# Self-Study: A Minibinder on Holliday Junction Resolvase

The target is Holliday junction resolvase, from a family of enzymes that cut four-way DNA junctions. The binder is a 70-residue minibinder made of two helices joined by a short loop.

Target sequence: MNKSKEILEKSESVLREANSNWDSKNDWFHEGNVSRALVEYLKSQSYECKKDNSDNIHIHGADIIVCKGNKKEVIEVKGYPSDKYARGDKMGLKKPTKPSLQATHWFADCLKSTILNYTKYKDGKYTLQLAMCFPDDDKGIYRKKIDEIKPFFSEGNLDIKVYFVDKEGKIRIDNLNSNL

Starting binder sequence: QAEERRRRRIEAFRQLMEALMEALRNLLRDLGKNPEDRRRFQYLVQRFMKMFEEYVALMEEEEEEEEEEQ

Co-folded model of the target and the binder:
Amino acid sequence: MNKSKEILEKSESVLREANSNWDSKNDWFHEGNVSRALVEYLKSQSYECKKDNSDNIHIHGADIIVCKGNKKEVIEVKGYPSDKYARGDKMGLKKPTKPSLQATHWFADCLKSTILNYTKYKDGKYTLQLAMCFPDDDKGIYRKKIDEIKPFFSEGNLDIKVYFVDKEGKIRIDNLNSNL
Amino acid sequence: QAEERRRRRIEAFRQLMEALMEALRNLLRDLGKNPEDRRRFQYLVQRFMKMFEEYVALMEEEEEEEEEEQ
């Protein structure tokens, strides 16, 4: 019997067992939970929800589409990255990449998709409002990125609303195209 | 010296992002249904977001170094 292989397999089993109760979908900042909180808020504001990918975040296209009167909001949602692998042989183990660095990539992807939605969802029937939604953690990781990018949008004709969802489900609203 | 070089790179990224954003705003004013304008739109958006990622990575690298010194 190869003793080295047995030791490695046992070590990995112990680590998996220690982390077995963790599921990334239970983190309040998981995209599905953030999205559900936003949808509940929008419904409370009399929006009609036309598309809601909260239960399956891998579906193509915009994550949320809501309408109120002749206004249509097309919303891209991102969660905050876990510091642990969400699946596979390393599930529950700490990632080598910091969540804050991964969040930068997620933010850029979200904003890129949001800007591109301008042409994808432009429709003569509705006034289009582009939007993004992020979790609002205590460190303000996404708030800082929004603050960094605002100067580039302040005098444009690309109006983008930003929703922040905190761990209690409370909504805060901002706008990239704000002069202030 | 290395800190000064990093600061100059950060400012260069900011200036490039401002120029890309101005080009994007001008395109949006005249954006029609022309397929070529849509490709230019996608290209400008992609370039802007790539520059933004590099800019933020430089800023976060600086913050990490300051925290470790403390």

In the starting model, binder helix 1 lies along the target's F152 and F153 and reaches the loop at G156 and L158. Its main contacts are R14, M17, E18, M21, R25 and L28. Binder L31, in the loop, meets the target's Y118 and T119. Helix 2 covers the target's other helices: F41, Q42, V45 and M49 sit over the stretch from A108 to T119, F48 and F52 reach I149, and E53, E60 and E64 make polar or charged contacts with H105, T104, K145 and K98.

Structures and binding outcomes alike are computed from modeled complexes of target and binder, not measured. Each round tests swaps on the baseline, meaning the best design so far. Try to answer before reading on.

## Round 1

Could you say whether, after M17V, M49Y, F52Y and E53D, the binder attaches to the target better than before?

No, it is predicted to attach far less well, and the baseline stays. In the baseline, M17 touches the target's F152, M49 covers A108, L111 and K112, F52 meets F107 and I149, and E53 hydrogen-bonds to H105. The variant has no reliable modeled placement, so there are no new contacts to compare. One inference is that the two tyrosines bring polar groups to largely oily surroundings, but the four swaps cannot be separated.

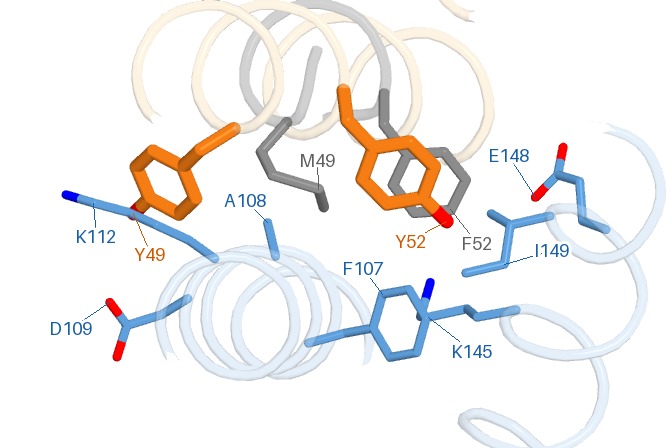
Close-up of F52Y and M49Y, old side chains gray and new ones orange, with target residues F107, A108, D109, K112, K145, E148 and I149 in blue. Dashes in these pictures mark polar contacts in a single prediction; some don't hold up in repeat predictions, and the text doesn't count them.

## Round 2

Do R25Q, Q42I, F52A and E60Y together weaken or strengthen the association of the binder with the target?

They weaken it greatly, by prediction, so the baseline is unchanged. Before the swaps, R25 hydrogen-bonds to the backbone of the target's F152, Q42 rests on L116, F52 covers F107 and I149, and E60 pairs with K145. The model cannot settle the new complex. Alanine is much smaller than phenylalanine, so lost cover at position 52 may contribute, though no swap is tested alone here.

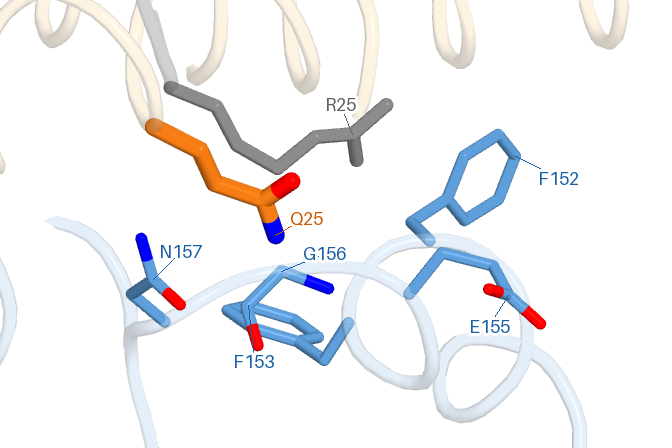
Close-up of R25Q, with target residues F152, F153, E155, G156 and N157.

## Round 3

Should E18Y, Q46K, F48P and E64A, taken together, be considered a gain-of-binding variant?

No, it is predicted to lose binding, and by a wide margin; the baseline holds. F48, in helix 2, normally fills the space beside the target's I149, F152 and F153. E18 touches F152, Q46 only grazes K112, and E64 forms a salt bridge with K98. The variant's contacts cannot be read with confidence. Proline fits poorly inside a helix, which makes F48P a plausible contributor, not a proven one.

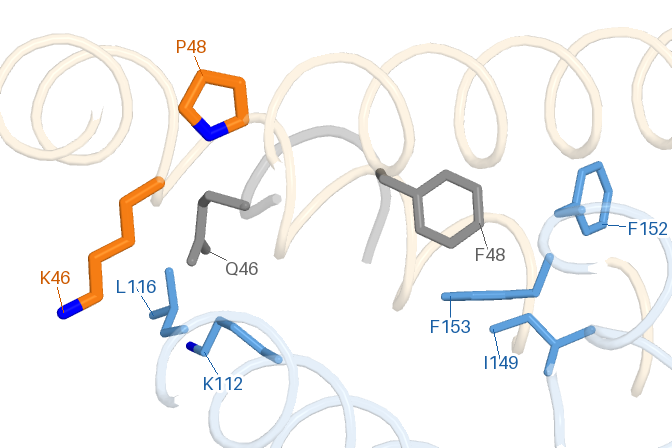
Close-up of F48P and Q46K, the variant laid onto the earlier design's pose, with target residues K112, L116, I149, F152 and F153.

## Round 4

Is the F52L variant predicted to bind the target more strongly?

No, it appears to bind far more weakly, and F52 stays in the baseline. This swap stands alone, so the predicted loss belongs to it. F52 sits in helix 2 against the target's F107 and I149. Leucine is also oily, but it is smaller and has no aromatic ring, which may be why it falls short. The model gives no trustworthy position for L52.

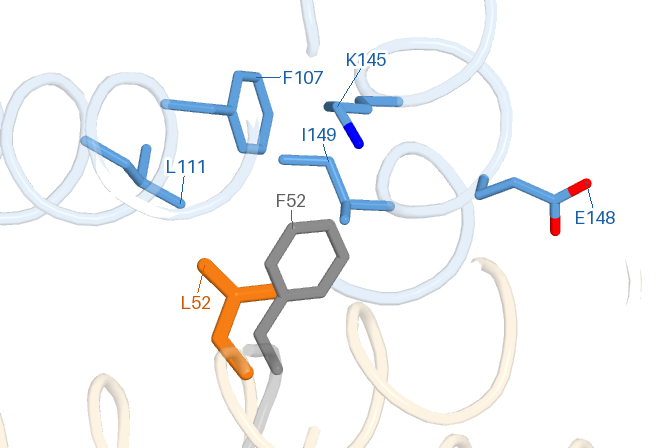
Close-up of F52L, with target residues F107, L111, K145, E148 and I149.

## Round 5

Are E18A, L31I, Q46E and F48K deleterious to binding of the target?

Yes, deleterious by prediction, plainly though not drastically, and the baseline remains. The swaps touch three contacts: E18 with the target's F152, L31 with Y118 and T119, and F48 with I149, F152 and F153. Q46 has only a faint contact with K112. The new arrangement is too uncertain to interpret. A likely factor is F48K, which puts a charge where an aromatic ring met mostly oily residues, but its partners may matter too.

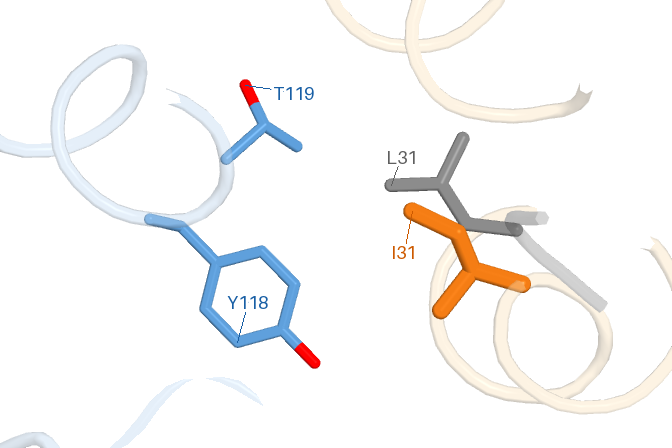
Close-up of L31I, with target residues Y118 and T119.

## Round 6

Could you say whether the binder attaches better than before after R25Q and A57Q?

Yes, it is predicted to attach better, and both swaps join the baseline. At position 25 in helix 1, arginine's hydrogen bond to the backbone of the target's F152 gives way to one from glutamine to the backbone of N157, while contact with G156 remains. Q57, in helix 2, adds only a light touch on T104. Glutamine's smaller, uncharged side chain may suit this loop, although the pair is not separated. R25Q was also in round 2's losing group, so its partners there become likelier suspects.

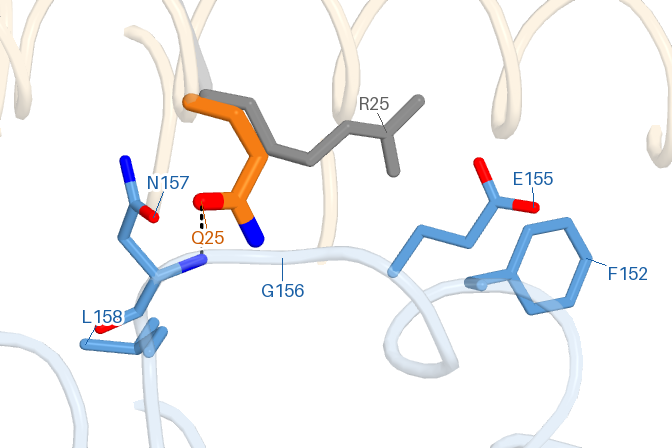
Close-up of R25Q, with target residues F152, E155, G156, N157 and L158.

## Round 7

Do E53D and E64D weaken or strengthen the association of the binder with the target?

They weaken it, according to the prediction, and neither is kept. D53 retains the hydrogen bond to the target's H105 but loses the close contact with H105 and A108. D64 loses the salt bridge with K98. Elsewhere, Q25 gains a hydrogen bond to the backbone of L158, which evidently does not compensate. Aspartate carries the same charge as glutamate on a shorter side chain, so reach is the probable problem, at one position or both.

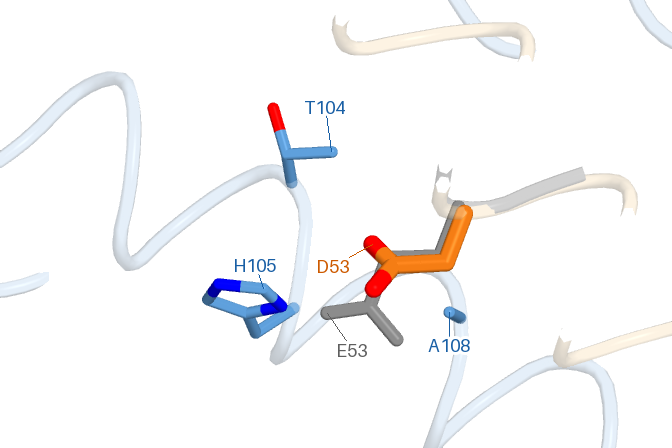
Close-up of E53D, with target residues T104, H105 and A108.

## Round 8

Should V45K, F48W, M49V and F52H be considered a gain-of-binding variant?

No, a large loss of binding is predicted, and the baseline stands. All four positions lie in helix 2. V45 touches the target's K112, I115 and L116; M49 covers A108, L111 and K112; F48 and F52 share I149. No dependable pose survives the swaps. V45K sets a positive charge near the target's own K112, a possible source of repulsion, but the other three swaps could be equally responsible.

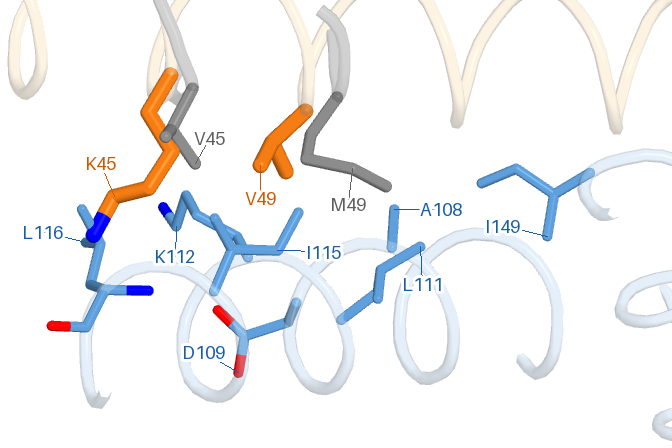
Close-up of V45K and M49V, the variant laid onto the earlier design's pose, with target residues A108, D109, L111, K112, I115, L116 and I149.

## Round 9

Is the variant with M17I and L24V predicted to bind the target more strongly?

No, it appears to bind much more weakly, and the baseline is kept. M17, in helix 1, lies against the target's F152, while L24 has only marginal contact with I115. The variant's placement is unreliable. Both swaps keep an oily side chain, so lost oiliness is not the explanation; a change of shape may be. Round 1 also replaced M17, with valine, and also lost, but neither round isolates the position.

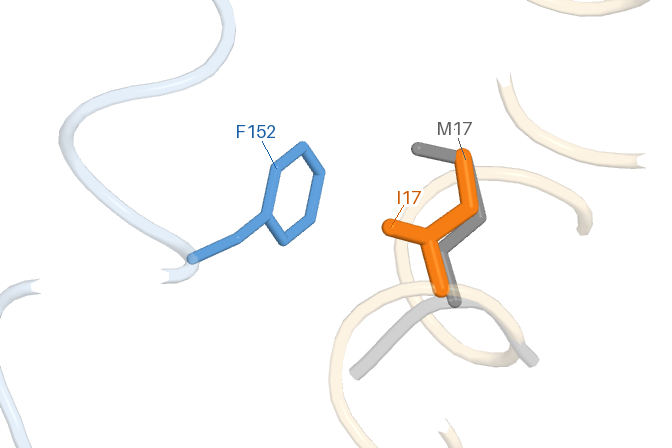
Close-up of M17I, with target residue F152.

## Round 10

Is M59R deleterious to binding of the target?

No, it is predicted to be advantageous, and R59 enters the baseline. The swap is alone, so the credit is its own. M59, in helix 2, only skims the target's E148. R59 rests against that residue and forms a salt bridge with it. The probable reason is simple: a positive side chain suits a negative neighbor better than an uncharged one does.

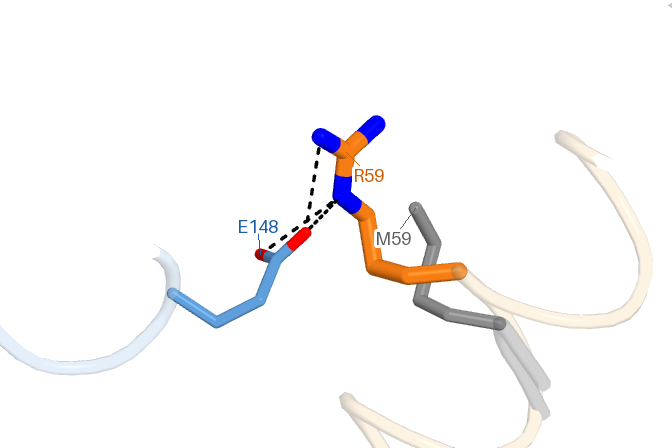
Close-up of M59R, with target residue E148.

## Round 11

Could you say whether L28K and E53A make the binder attach to the target better than before?

No, it is predicted to attach far less well, so the baseline does not change. K28, in helix 1, keeps L28's contacts with the target's Y118 and L158, and adds N157, including a hydrogen bond to its backbone. A53 loses H105 and keeps only faint contact with T104 and A108. F48 also loses F153. The contacts cast more suspicion on E53A, whose small side chain cannot replace glutamate's, but the pair is tested together.

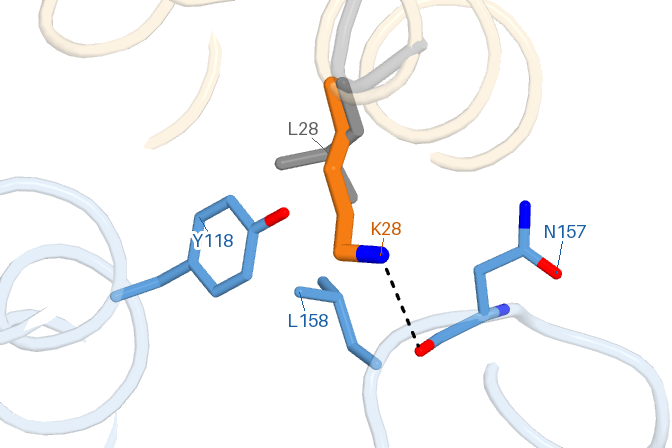
Close-up of L28K, with target residues Y118, N157 and L158.

## Round 12

Do F13V, A19E, M21F and L28K weaken or strengthen the association of the binder with the target?

They strengthen it, the model predicts, and all four enter the baseline. F21 extends M21's contact with the target's F153 to F152 and L158. K28 again adds N157 and the hydrogen bond to its backbone, and Q25's own backbone now bonds to N157 as well. Positions 13 and 19 have no steady contact before or after. The larger, aromatic F21 may help cover the oily patch, but the gain belongs to the group. L28K is evidently tolerable in this company, which deepens the suspicion of E53A in round 11.

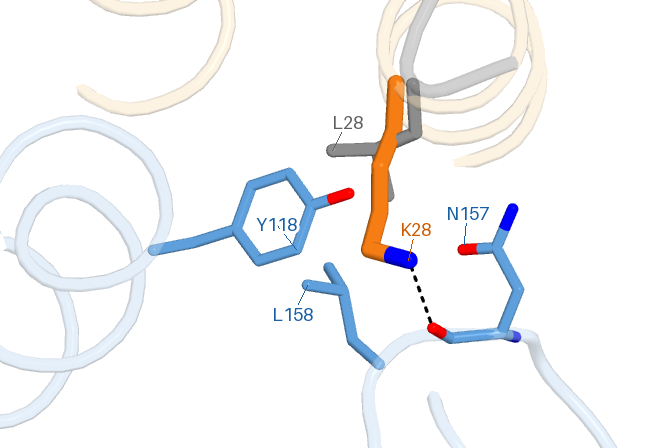
Close-up of L28K, with target residues Y118, N157 and L158.

## Round 13

Should E18D, F21R, Q25R and R38M be considered a gain-of-binding variant?

No, it is predicted to lose binding heavily, and the baseline stays. R21 keeps the target's F152 but gives up F153 and L158. R25 loses G156 and the hydrogen bonds with N157, leaving a slight touch there. D18 still meets F152, M38 gains T119, and E64 gains a salt bridge with K98, while E53 loses T104. Replacing aromatic F21 with a charged side chain probably suits the oily patch poorly, though the round does not isolate it.

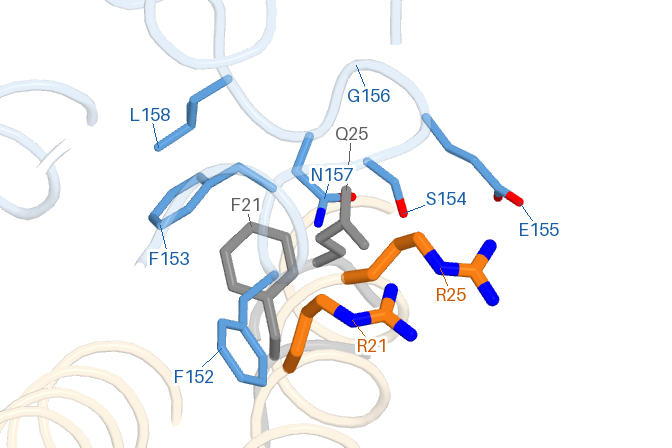
Close-up of F21R and Q25R, with target residues F152, F153, S154, E155, G156, N157 and L158.

## Round 14

Is the variant with Q42K and F48Y predicted to bind the target more strongly?

No, it appears to bind far more weakly, and the baseline is unchanged. In helix 2, Q42 sits on the target's L116 and F48 on I149, F152 and F153. What replaces those contacts is unclear, as the modeled pose is not dependable. Tyrosine keeps the ring but adds a polar group, a possible handicap among oily residues. With Q42K alongside, this round cannot settle the matter.

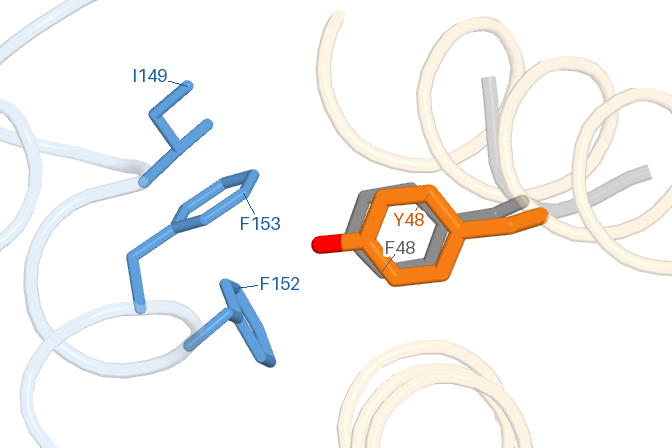
Close-up of F48Y, with target residues I149, F152 and F153.

## Round 15

Are F41Y, F48E, Y55L and E64D deleterious to binding of the target?

Yes, severely so by prediction, and none is carried forward. F41 covers the target's I115, L116 and T119, and F48 covers I149, F152 and F153. Y55 has slight contact with E148, and E64 has no steady contact in this baseline. The new contacts cannot be trusted. F48E replaces an oily ring with a negative charge, a likely but unisolated cause.

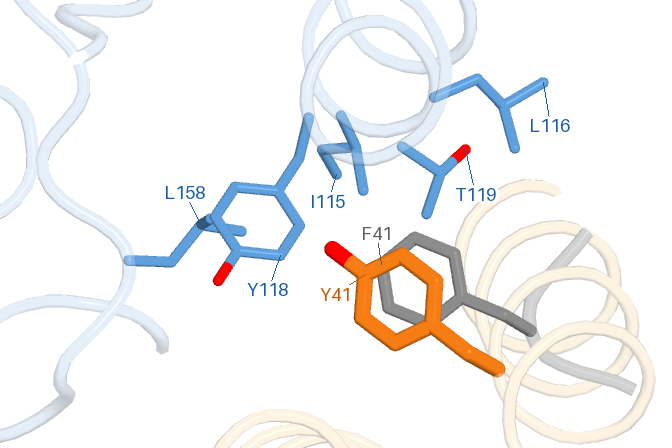
Close-up of F41Y, with target residues I115, L116, Y118, T119 and L158.

## Round 16

Could you say whether, after R29K, F48A, Y55L and R59K, the binder attaches better than before?

No, it is predicted to attach less well, and the baseline remains. A48 loses all steady contact with the target. K59 keeps the salt bridge with E148, K29 still grazes N157, and L55 moves from E148 to F152. F21 trades L158 for I149, F52 gains K145, Q25's backbone loses its bond to N157, and E63 is no longer close to like-charged E148. Alanine's small size at 48 is the clearest suspect, but not the only change.

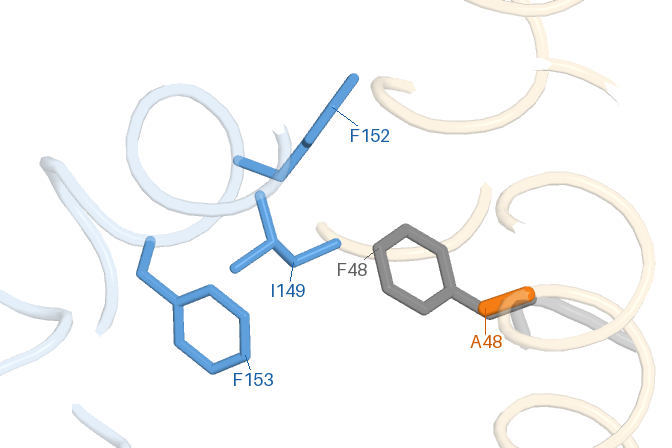
Close-up of F48A, with target residues I149, F152 and F153.

## Round 17

Does the F48Y variant weaken or strengthen the association of the binder with the target?

It weakens it greatly, by prediction, and F48 stays in the baseline. Here the swap is alone, so it accounts for the loss, and could account for round 14's as well. F48 sits among the target's I149, F152 and F153. Tyrosine's added polarity is the likely objection, though without a reliable pose the contacts cannot confirm it.

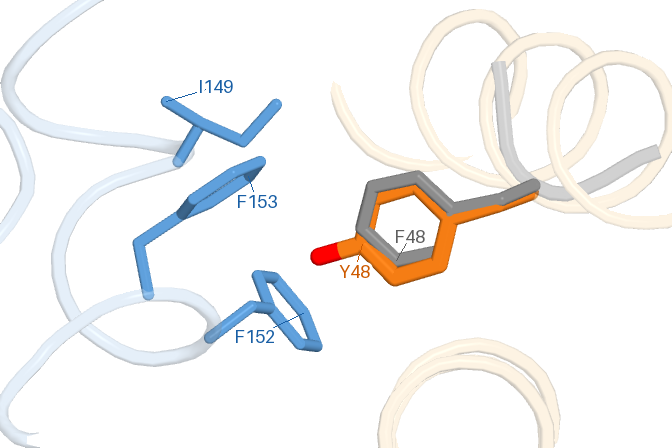
Close-up of F48Y, the variant laid onto the earlier design's pose, with target residues I149, F152 and F153.

## Round 18

Should K28D and E53T be considered a gain-of-binding variant?

No, a large loss of binding is predicted, and the baseline stands. K28 touches the target's Y118, N157 and L158 and hydrogen-bonds to the backbone of N157; E53 touches T104, H105 and A108 and hydrogen-bonds to H105. The model offers no firm replacement for either set. Both new side chains are shorter, so lost reach may be to blame, at one position or both.

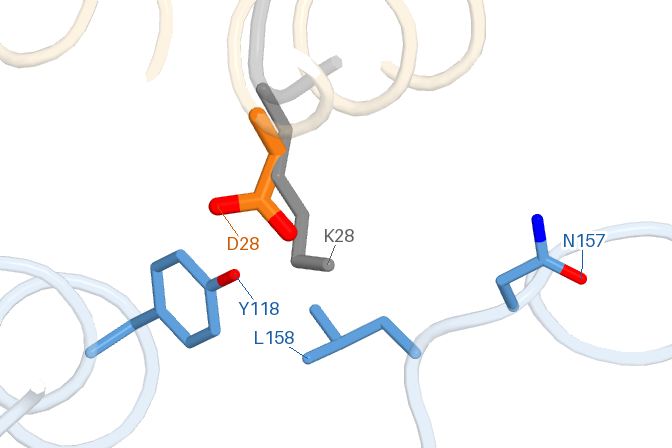
Close-up of K28D, with target residues Y118, N157 and L158.

## The Best Design

The overall best is the baseline set in round 12. It carries F13V, A19E, M21F, R25Q, L28K, A57Q and M59R, and is predicted to bind far better than the start.

Final binder sequence: QAEERRRRRIEAVRQLMEELFEALQNLKRDLGKNPEDRRRFQYLVQRFMKMFEEYVQLREEEEEEEEEEQ

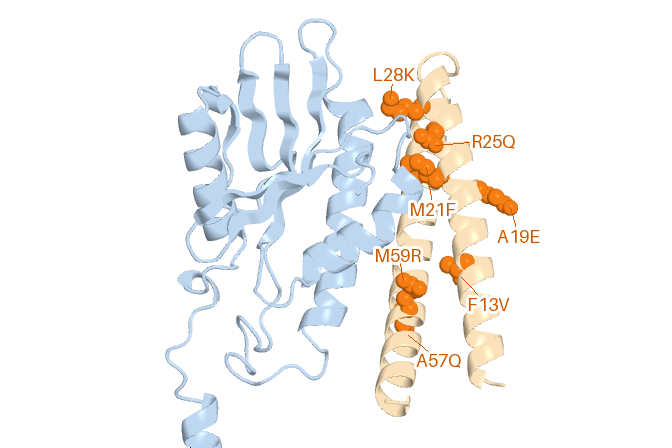
The whole final complex, target pale blue and binder pale orange, with the side chains that differ from the start as orange spheres.

## What This Target Wants from a Binder

The predictions favor an oily, aromatic core. F48 and F52 carry the best-supported lessons: F48Y and F52L each cause a large predicted loss alone, and every other replacement tried at either position sits in a losing group. Keep phenylalanine at both; avoid smaller, polar or charged substitutes.

Around that core, M17, F41, V45 and M49 cover oily parts of the target, and every group that altered them lost. F21 belongs to a winning group, and F21R to a losing one. These positions seem to want oily side chains, though none is tested alone.

Charge pays where it has a partner. R59 facing the target's E148 is a gain shown in isolation. E53 appears to need glutamate's length and charge near H105, since aspartate, alanine and threonine all appear in losing groups.

Near the target's loop, the predictions favor side chains that reach the backbone of N157: Q25 and K28. Both swaps also appear once in losing groups, so their support depends on company. Avoid shortening K28 to aspartate or returning position 25 to arginine, while remembering that neither was tested alone.